User: The target is an Rrf2 family transcriptional regulator from Candidatus Sungbacteria, possibly just one domain of it.
Target sequence: MRHSKESKGMRRKIDYAIILVDRLKRAKELFVDVSVVAHESLLPYAFLEKVAQELKRKGLLESKRGAGGGYRLAKTHRKVSTGEIINLFYRPYEVCPLLRNKKGR
Starting 90-residue minibinder: DDDDDEAADEARFRIRIRIAYILFKEFGNEDDAEEILQIFRKFRRGEATRSDFEKLEKIKRRLGRKRNKFPGEFAALYYIIIDMILDLLQ

This is the structural model for those sequences.
Amino acid sequence: MRHSKESKGMRRKIDYAIILVDRLKRAKELFVDVSVVAHESLLPYAFLEKVAQELKRKGLLESKRGAGGGYRLAKTHRKVSTGEIINLFYRPYEVCPLLRNKKGR
Amino acid sequence: DDDDDEAADEARFRIRIRIAYILFKEFGNEDDAEEILQIFRKFRRGEATRSDFEKLEKIKRRLGRKRNKFPGEFAALYYIIIDMILDLLQ
């Protein structure tokens, strides 16, 4: 269980991941520069780039360098759900207070 | 915990609205997504009522009935719905 400050940072990370992946879903096979996503969504570029790098390390995204490069969803994850994105970062019981209540587990 | 950053507060509000829209399109329906957006606008204008809170609770219950089909997606939906309710109570 994390401290409340770390919980806020984790929530921001998850929020940005949802927005980024939604944008990449609409781009299908095309690579999208993180700067484009940051501009369109009015999000901080540096933090969004860190999220993209983490999603790439987790196998959700692929990257391409150079002109026309950026990120896209890996072929096997083009239809990734929002719940799957949240599960990449931590357990559902850690995200939803109602699920964290004592069910005896 | 950075309760004084106006730019960060505005960005968080925009992000929450956008995430609610994405989630309710994905797992709920677009009518619920539009109703959530209108209720948030009312809260921003100081016009929200007890009826608006009850509407959010009904939307939450509708989404809860889908829990067994999509456990991971259900947790995501509860994440956003809980956050919205907590913001409305402040």
Where is the site?

Advisor: It is a largely helical surface including target Arg11, Asp15, Ile18, Ile19, Thr82 and Ile86, faced by the binder's first and fourth helices. All structures and outcomes here come from computation, not experiment.

User: With the starting design as the reference, what does Lys60→Gln + Tyr78→Phe do?

Advisor: It is predicted to diminish binding. Neither binder residue, in helices 3 and 4 respectively, has a steady target contact beforehand, so the contacts don't explain why the variant has no reliable pose.

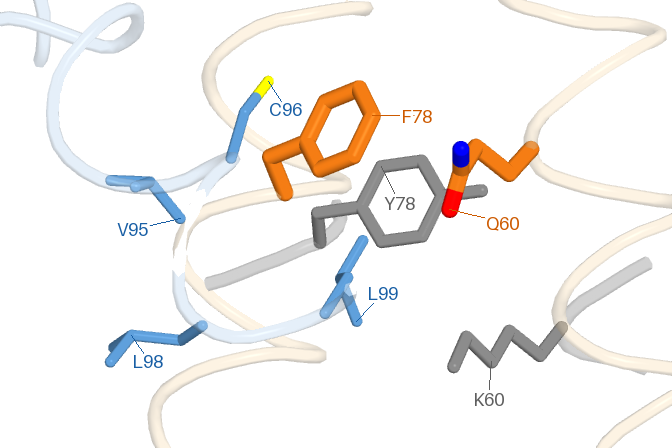
Tyr78→Phe and Lys60→Gln with target Val95, Cys96, Leu98 and Leu99, showing old side chains in gray, new ones in orange and target residues in blue. Each close-up shows one of several predicted models, with close polar atoms joined by dashes; the text counts only contacts that most of the models share.

User: And Asp1→Thr + Ile22→Val + Gly72→Thr?

Advisor: Predicted affinity is lower, and the binder cannot be placed confidently. Only Ile22, in helix 1, has steady contacts in the reference, against target Ile18 and Asp22. The shorter valine may fill that space less well, though either loop change could contribute.

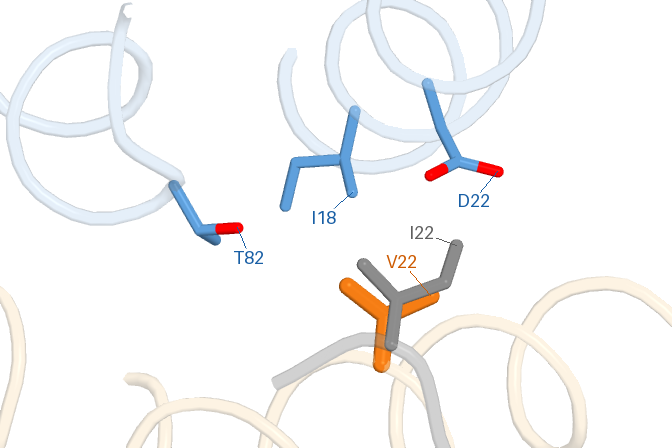
Ile22→Val with target Ile18, Asp22 and Thr82.

User: What about Ile22→Tyr + Phe27→Asn?

Advisor: This is a poorer predicted binder, with no dependable pose. Tyrosine may be too bulky beside target Ile18, while asparagine replaces a helix 1 ring that grazes target Ser81 and Thr82. Their effects cannot be separated.

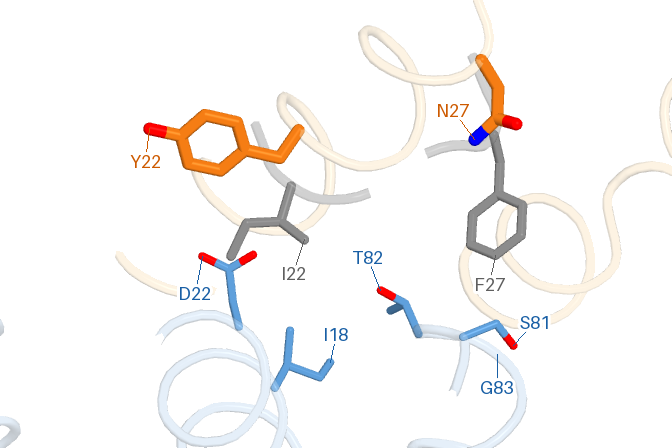
Ile22→Tyr and Phe27→Asn with target Ile18, Asp22, Ser81 and Thr82.

User: How does Asp1→Glu + Tyr79→Phe fare?

Advisor: The pair is predicted to be harmful. Tyr79, in helix 4, rests against target Arg11 and Val95, while binder residue 1 has no regular partner. Phenylalanine keeps the ring and drops only the hydroxyl, yet the pose becomes uncertain, for no clear reason.

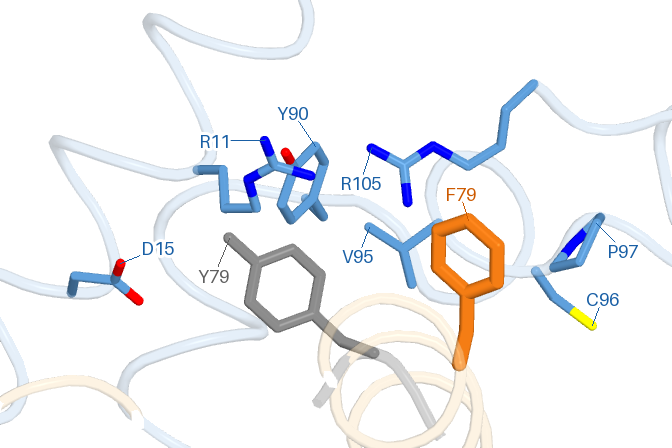
Tyr79→Phe with target Arg11, Tyr90 and Val95.

User: What happens with Glu26→Asn + Ala75→Val?

Advisor: Predicted affinity falls. Glu26, in helix 1, forms a salt bridge with target Lys25 and a hydrogen bond to target Thr82; Ala75 just brushes target Leu99. Asparagine is shorter than glutamate and neutral, which may explain why no convincing pose emerges.

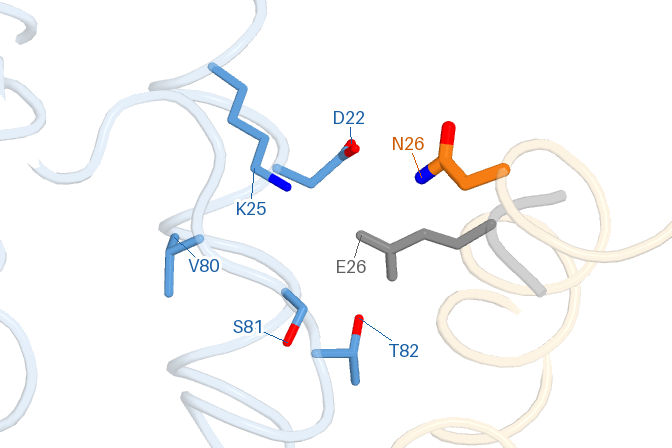
Glu26→Asn with target Lys25, Ser81 and Thr82.

User: And Ile19→Val + Ile80→His?

Advisor: This is a far better predicted binder and becomes the reference. In helix 1, valine keeps isoleucine's packing against target Asp15, Ile18 and Ile19. In helix 4, Ile80 has no steady contact, whereas His80 lies against target Ile14 and Ile86 and hydrogen-bonds to target Asp15. A ring that both packs and donates a hydrogen bond suits this mixed patch and plausibly drives the gain, although the changes are not tested separately.

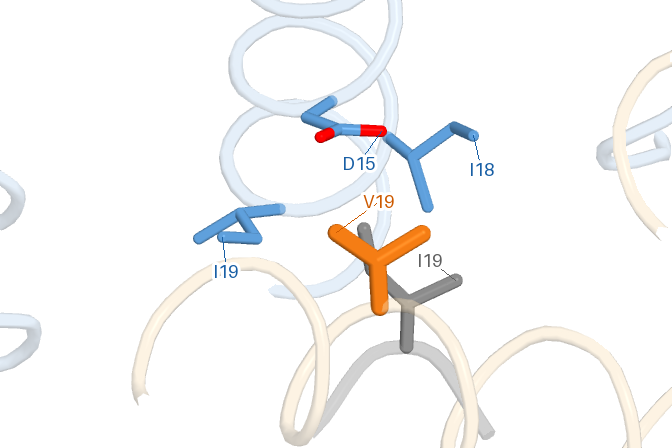
Ile19→Val with target Asp15, Ile18 and Ile19.

User: What does Arg12→Trp + Glu73→Pro do?

Advisor: It is predicted to diminish binding sharply. Trp12, in helix 1, only skims target Arg11, where arginine has no steady contact. Loop residue 73 trades target Gly83 and Glu84 for Asn87. The binder shifts, and neither a new salt bridge from its Asp9 to target Lys8 nor Phe74 packing on target Gly83 compensates. Proline may distort the loop.

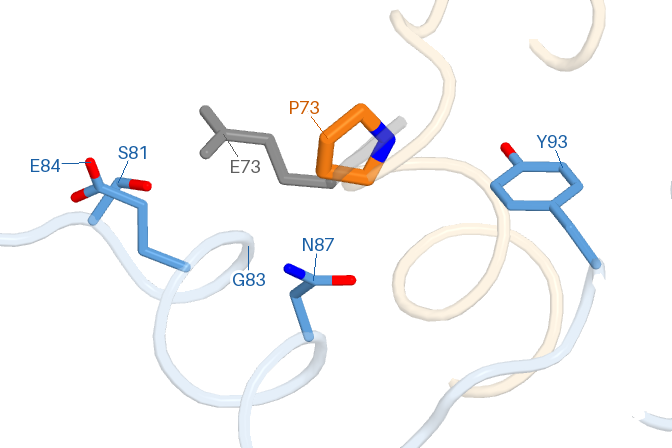
Glu73→Pro with target Gly83, Glu84 and Asn87.

User: How about Arg14→Glu + Tyr79→His?

Advisor: Predicted affinity drops. Helix 1 loses Arg14's contact with target Leu42, and His79 merely grazes target Tyr90, whereas Tyr79 leans on target Leu99 in the reference. The shifted pose also brings binder Arg12 near target Arg12, a like-charge pairing. Lost packing probably outweighs a new hydrogen bond from binder Arg18 to the target Ser41 backbone.

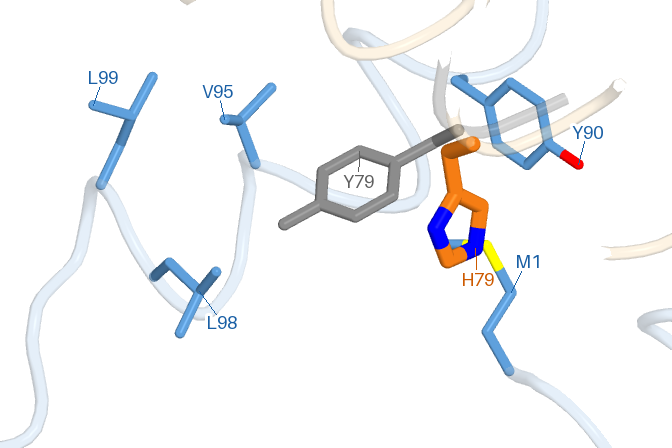
Tyr79→His with target Tyr90 and Leu99.

User: And Glu26→Arg + Asp83→Lys?

Advisor: These changes are predicted to be very harmful, leaving no reliable pose. In the reference, Glu26 hydrogen-bonds to target Thr82, including its backbone, and Asp83 in helix 4 forms a salt bridge with target Arg11. Reversing both charges likely removes hydrogen-bond acceptors and turns the attraction to Arg11 into repulsion.

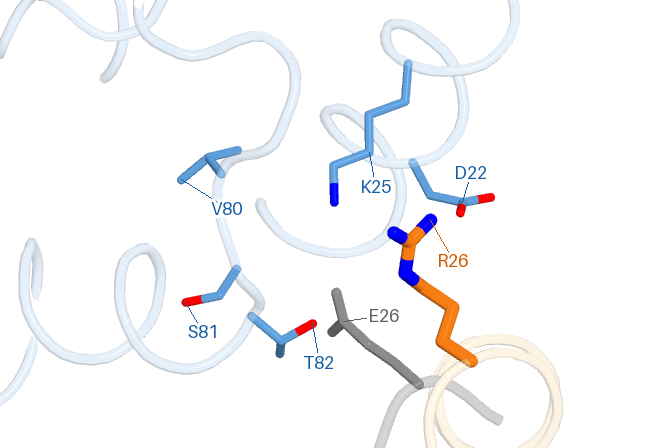
Glu26→Arg with target Lys25, Ser81 and Thr82.

User: What comes of Ile15→Trp + Tyr79→Leu?

Advisor: The result is a much poorer predicted binder that cannot be positioned with confidence. Ile15, in helix 1, sits against target Tyr16 and Leu43, where tryptophan may not fit. Leucine also replaces the ring touching target Leu99, so the cause is uncertain.

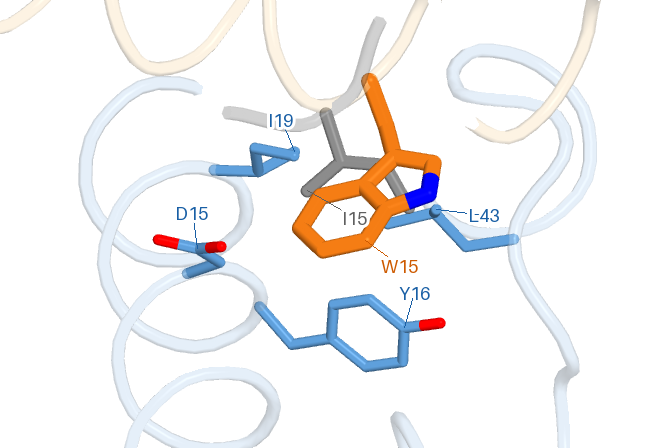
Ile15→Trp with target Tyr16, Ile19 and Leu43.

User: What about Glu26→Arg + Leu77→Phe?

Advisor: Predicted affinity is far lower, again without a trustworthy pose. Arginine cannot accept hydrogen bonds from target Thr82 as glutamate can, and its recurrence makes it a suspect. However, phenylalanine could also crowd helix 4 where Leu77 meets target Ile86.

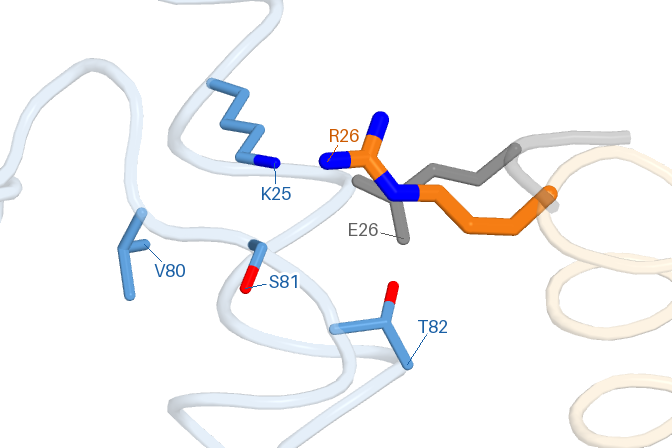
Glu26→Arg with target Lys25, Val80 and Thr82.

User: And Glu26→Ile + Glu57→Leu?

Advisor: This is predicted to diminish binding greatly. Ile26 still touches target Thr82, but the hydrogen bonds disappear and the binder shifts. Residue 57, in helix 3, has no steady target contact either way, suggesting that packing alone cannot replace glutamate's polar bonds.

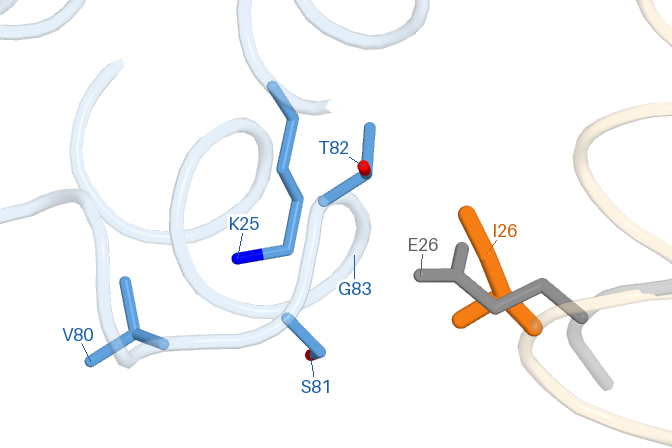
Glu26→Ile with target Ser81, Thr82 and Gly83.

User: How does Arg18→Phe + Val19→Tyr fare?

Advisor: It is a far poorer predicted binder, with an unresolved pose. In helix 1, Arg18 lies against target Ile19, and Val19 nestles among target Asp15, Ile18 and Ile19. Neighboring aromatic rings may be too bulky here, even though phenylalanine removes a positive charge near target Arg26.

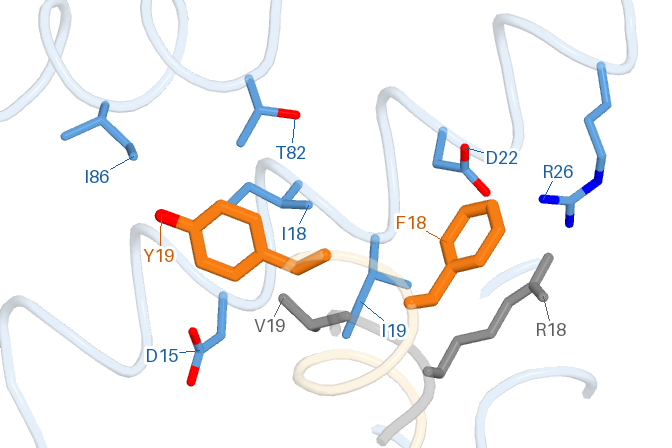
Val19→Tyr and Arg18→Phe with target Asp15, Ile18, Ile19 and Arg26.

User: And Ile15→Pro + Arg18→Gln + Lys60→Phe?

Advisor: Together they are predicted to boost binding, and all carry forward into the reference. Pro15 keeps the contacts with target Tyr16 and Leu43. Gln18 still touches target Ile19 without placing a like charge near target Arg26, a plausible benefit. Residue 60 still has no steady contact. Elsewhere, binder Arg16 now packs against target Arg11, and the binder Gly72 backbone hydrogen-bonds to target Asn87. No single change can be credited.

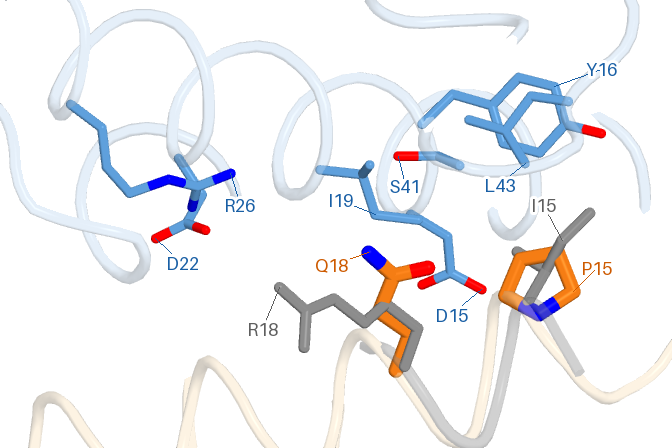
Ile15→Pro and Arg18→Gln with target Tyr16, Ile19, Arg26 and Leu43.

User: What does Tyr79→Thr + Asp83→Gln + Asp87→Gln do?

Advisor: Predicted affinity falls steeply. Both helix 4 aspartates form salt bridges with target Arg11 in the reference, and the neutral glutamines lose contact. Residue 79 now has no steady partner before or after. The pose shifts: binder Gln18 reaches target Ser41, but His80 leaves target Ile14, and hydrogen bonds to target Ser81 and Asn87 vanish. The lost charge pairing is the likeliest cause.

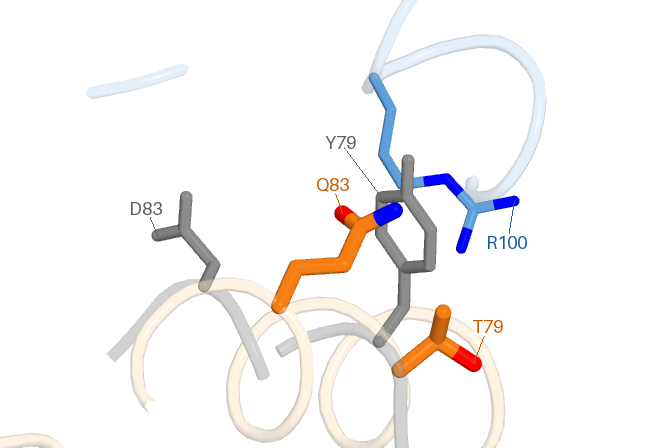
Asp83→Gln and Tyr79→Thr with target Arg100, the old binder laid onto the new pose.

User: How about Gln18→Met + Ile22→Thr + Ala76→Val?

Advisor: The trial is predicted to be very harmful, and no reliable pose remains. Threonine puts a smaller, polar group where Ile22 meets target Ile18, Ile19 and Asp22. Valine adds bulk where Ala76, in helix 4, meets target Ile86, and methionine replaces glutamine beside target Ile19. Any of these could disturb the fit.

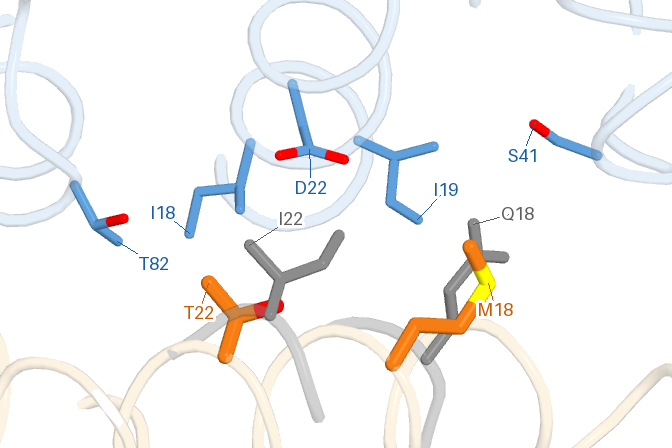
Ile22→Thr and Gln18→Met with target Ile18, Ile19 and Asp22.

User: And Arg12→Trp + Phe27→Tyr?

Advisor: Predicted affinity is higher, making this the reference. Arg12 sits near like-charged target Lys8, whereas Trp12 packs against target Lys8, Arg11 and Arg12, whose long side chains suit a flat ring. Phe27 only brushes target Ser81, Thr82 and Gly83; tyrosine, with its hydroxyl, hydrogen-bonds to Ser81 and the backbone of the other two. Binder Glu26 and Glu73 lose some packing. Tryptophan's earlier poor showing may therefore reflect the accompanying proline or the different reference.

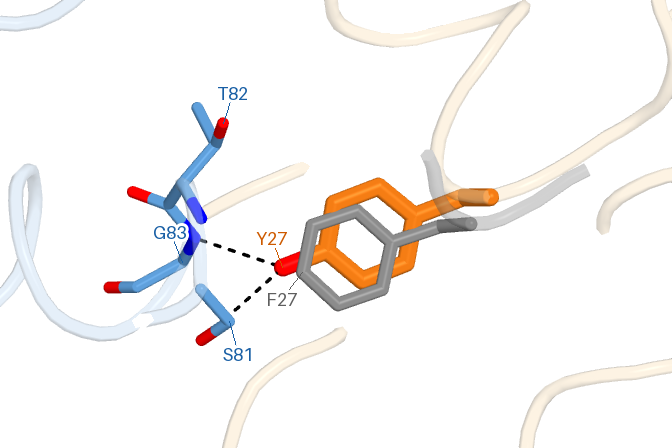
Phe27→Tyr with target Ser81, Thr82 and Gly83.

User: What happens with Glu26→Asn + Glu73→Leu?

Advisor: This is a much poorer predicted binder. Asn26 loses the bonds to target Thr82 and only grazes target Asp22. Leu73 escapes glutamate's like-charge neighbor, target Glu84, but cannot keep the hydrogen bond to target Ser81. The binder moves and Tyr27 loses its hydrogen bonds too, suggesting that these polar contacts support one another.

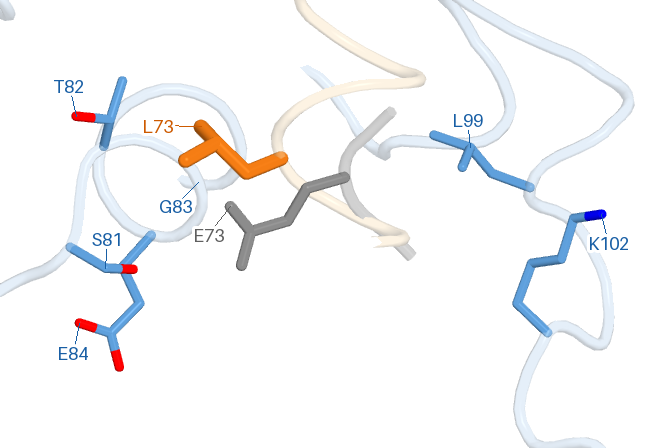
Glu73→Leu with target Ser81, Thr82, Gly83 and Glu84.

User: And Ala8→Glu + Ile17→Ala?

Advisor: They are predicted to diminish binding. Neither helix 1 position has a steady target contact before or after, yet Trp12 loses its packing against target Lys8, Arg11 and Arg12. The effect seems indirect, perhaps through altered support for the helix.

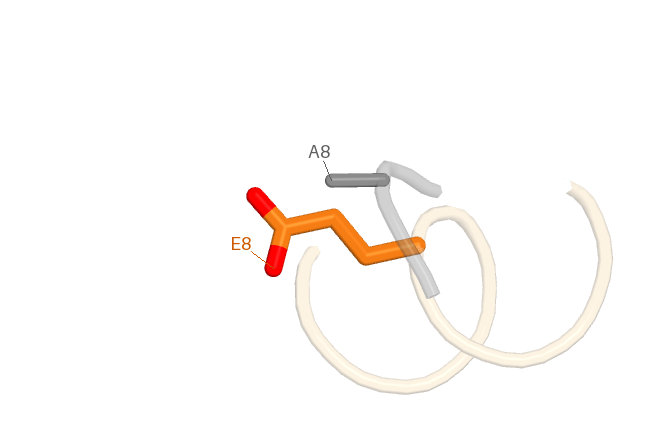
Ala8→Glu, with no target residue close enough to be drawn.

User: Which design is best overall?

Advisor: The one carrying Arg12→Trp + Ile15→Pro + Arg18→Gln + Ile19→Val + Phe27→Tyr + Lys60→Phe + Ile80→His. It is a far better predicted binder than the start, with a confidently modelled interface.
Its sequence: DDDDDEAADEAWFRPRIQVAYILFKEYGNEDDAEEILQIFRKFRRGEATRSDFEKLEKIFRRLGRKRNKFPGEFAALYYHIIDMILDLLQ

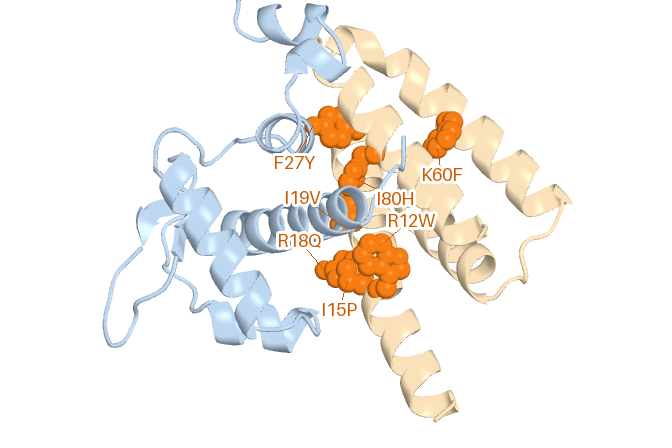
The whole final complex, with the target pale blue, the binder pale orange and side chains that differ from the start as orange spheres.

User: What does this target want from a binder?

Advisor: With the caution that changes always come in groups, the predictions favor compact packing surrounded by polar anchors. On helix 1, that means Pro15 against target Tyr16 and Leu43, Val19 and Ile22 over target Ile18 and Ile19, and neutral Gln18. Trp12 covers the target's basic side chains, and Arg14 holds target Leu42.

At target Ser81 to Gly83, they favor hydrogen bonding from binder Glu26, Tyr27 and Glu73. On helix 4, they favor small Ala76 against target Ile86, His80 reaching target Asp15, and acidic Asp83 and Asp87 facing target Arg11.

The predictions argue against bulky aromatics at binder positions 15, 18, 19 and 22, shrinking Ile22, replacing Glu26 or Glu73, and neutralizing or reversing the charges facing target Arg11. Every trial replacing binder Tyr79 also fares worse, though its role is unclear.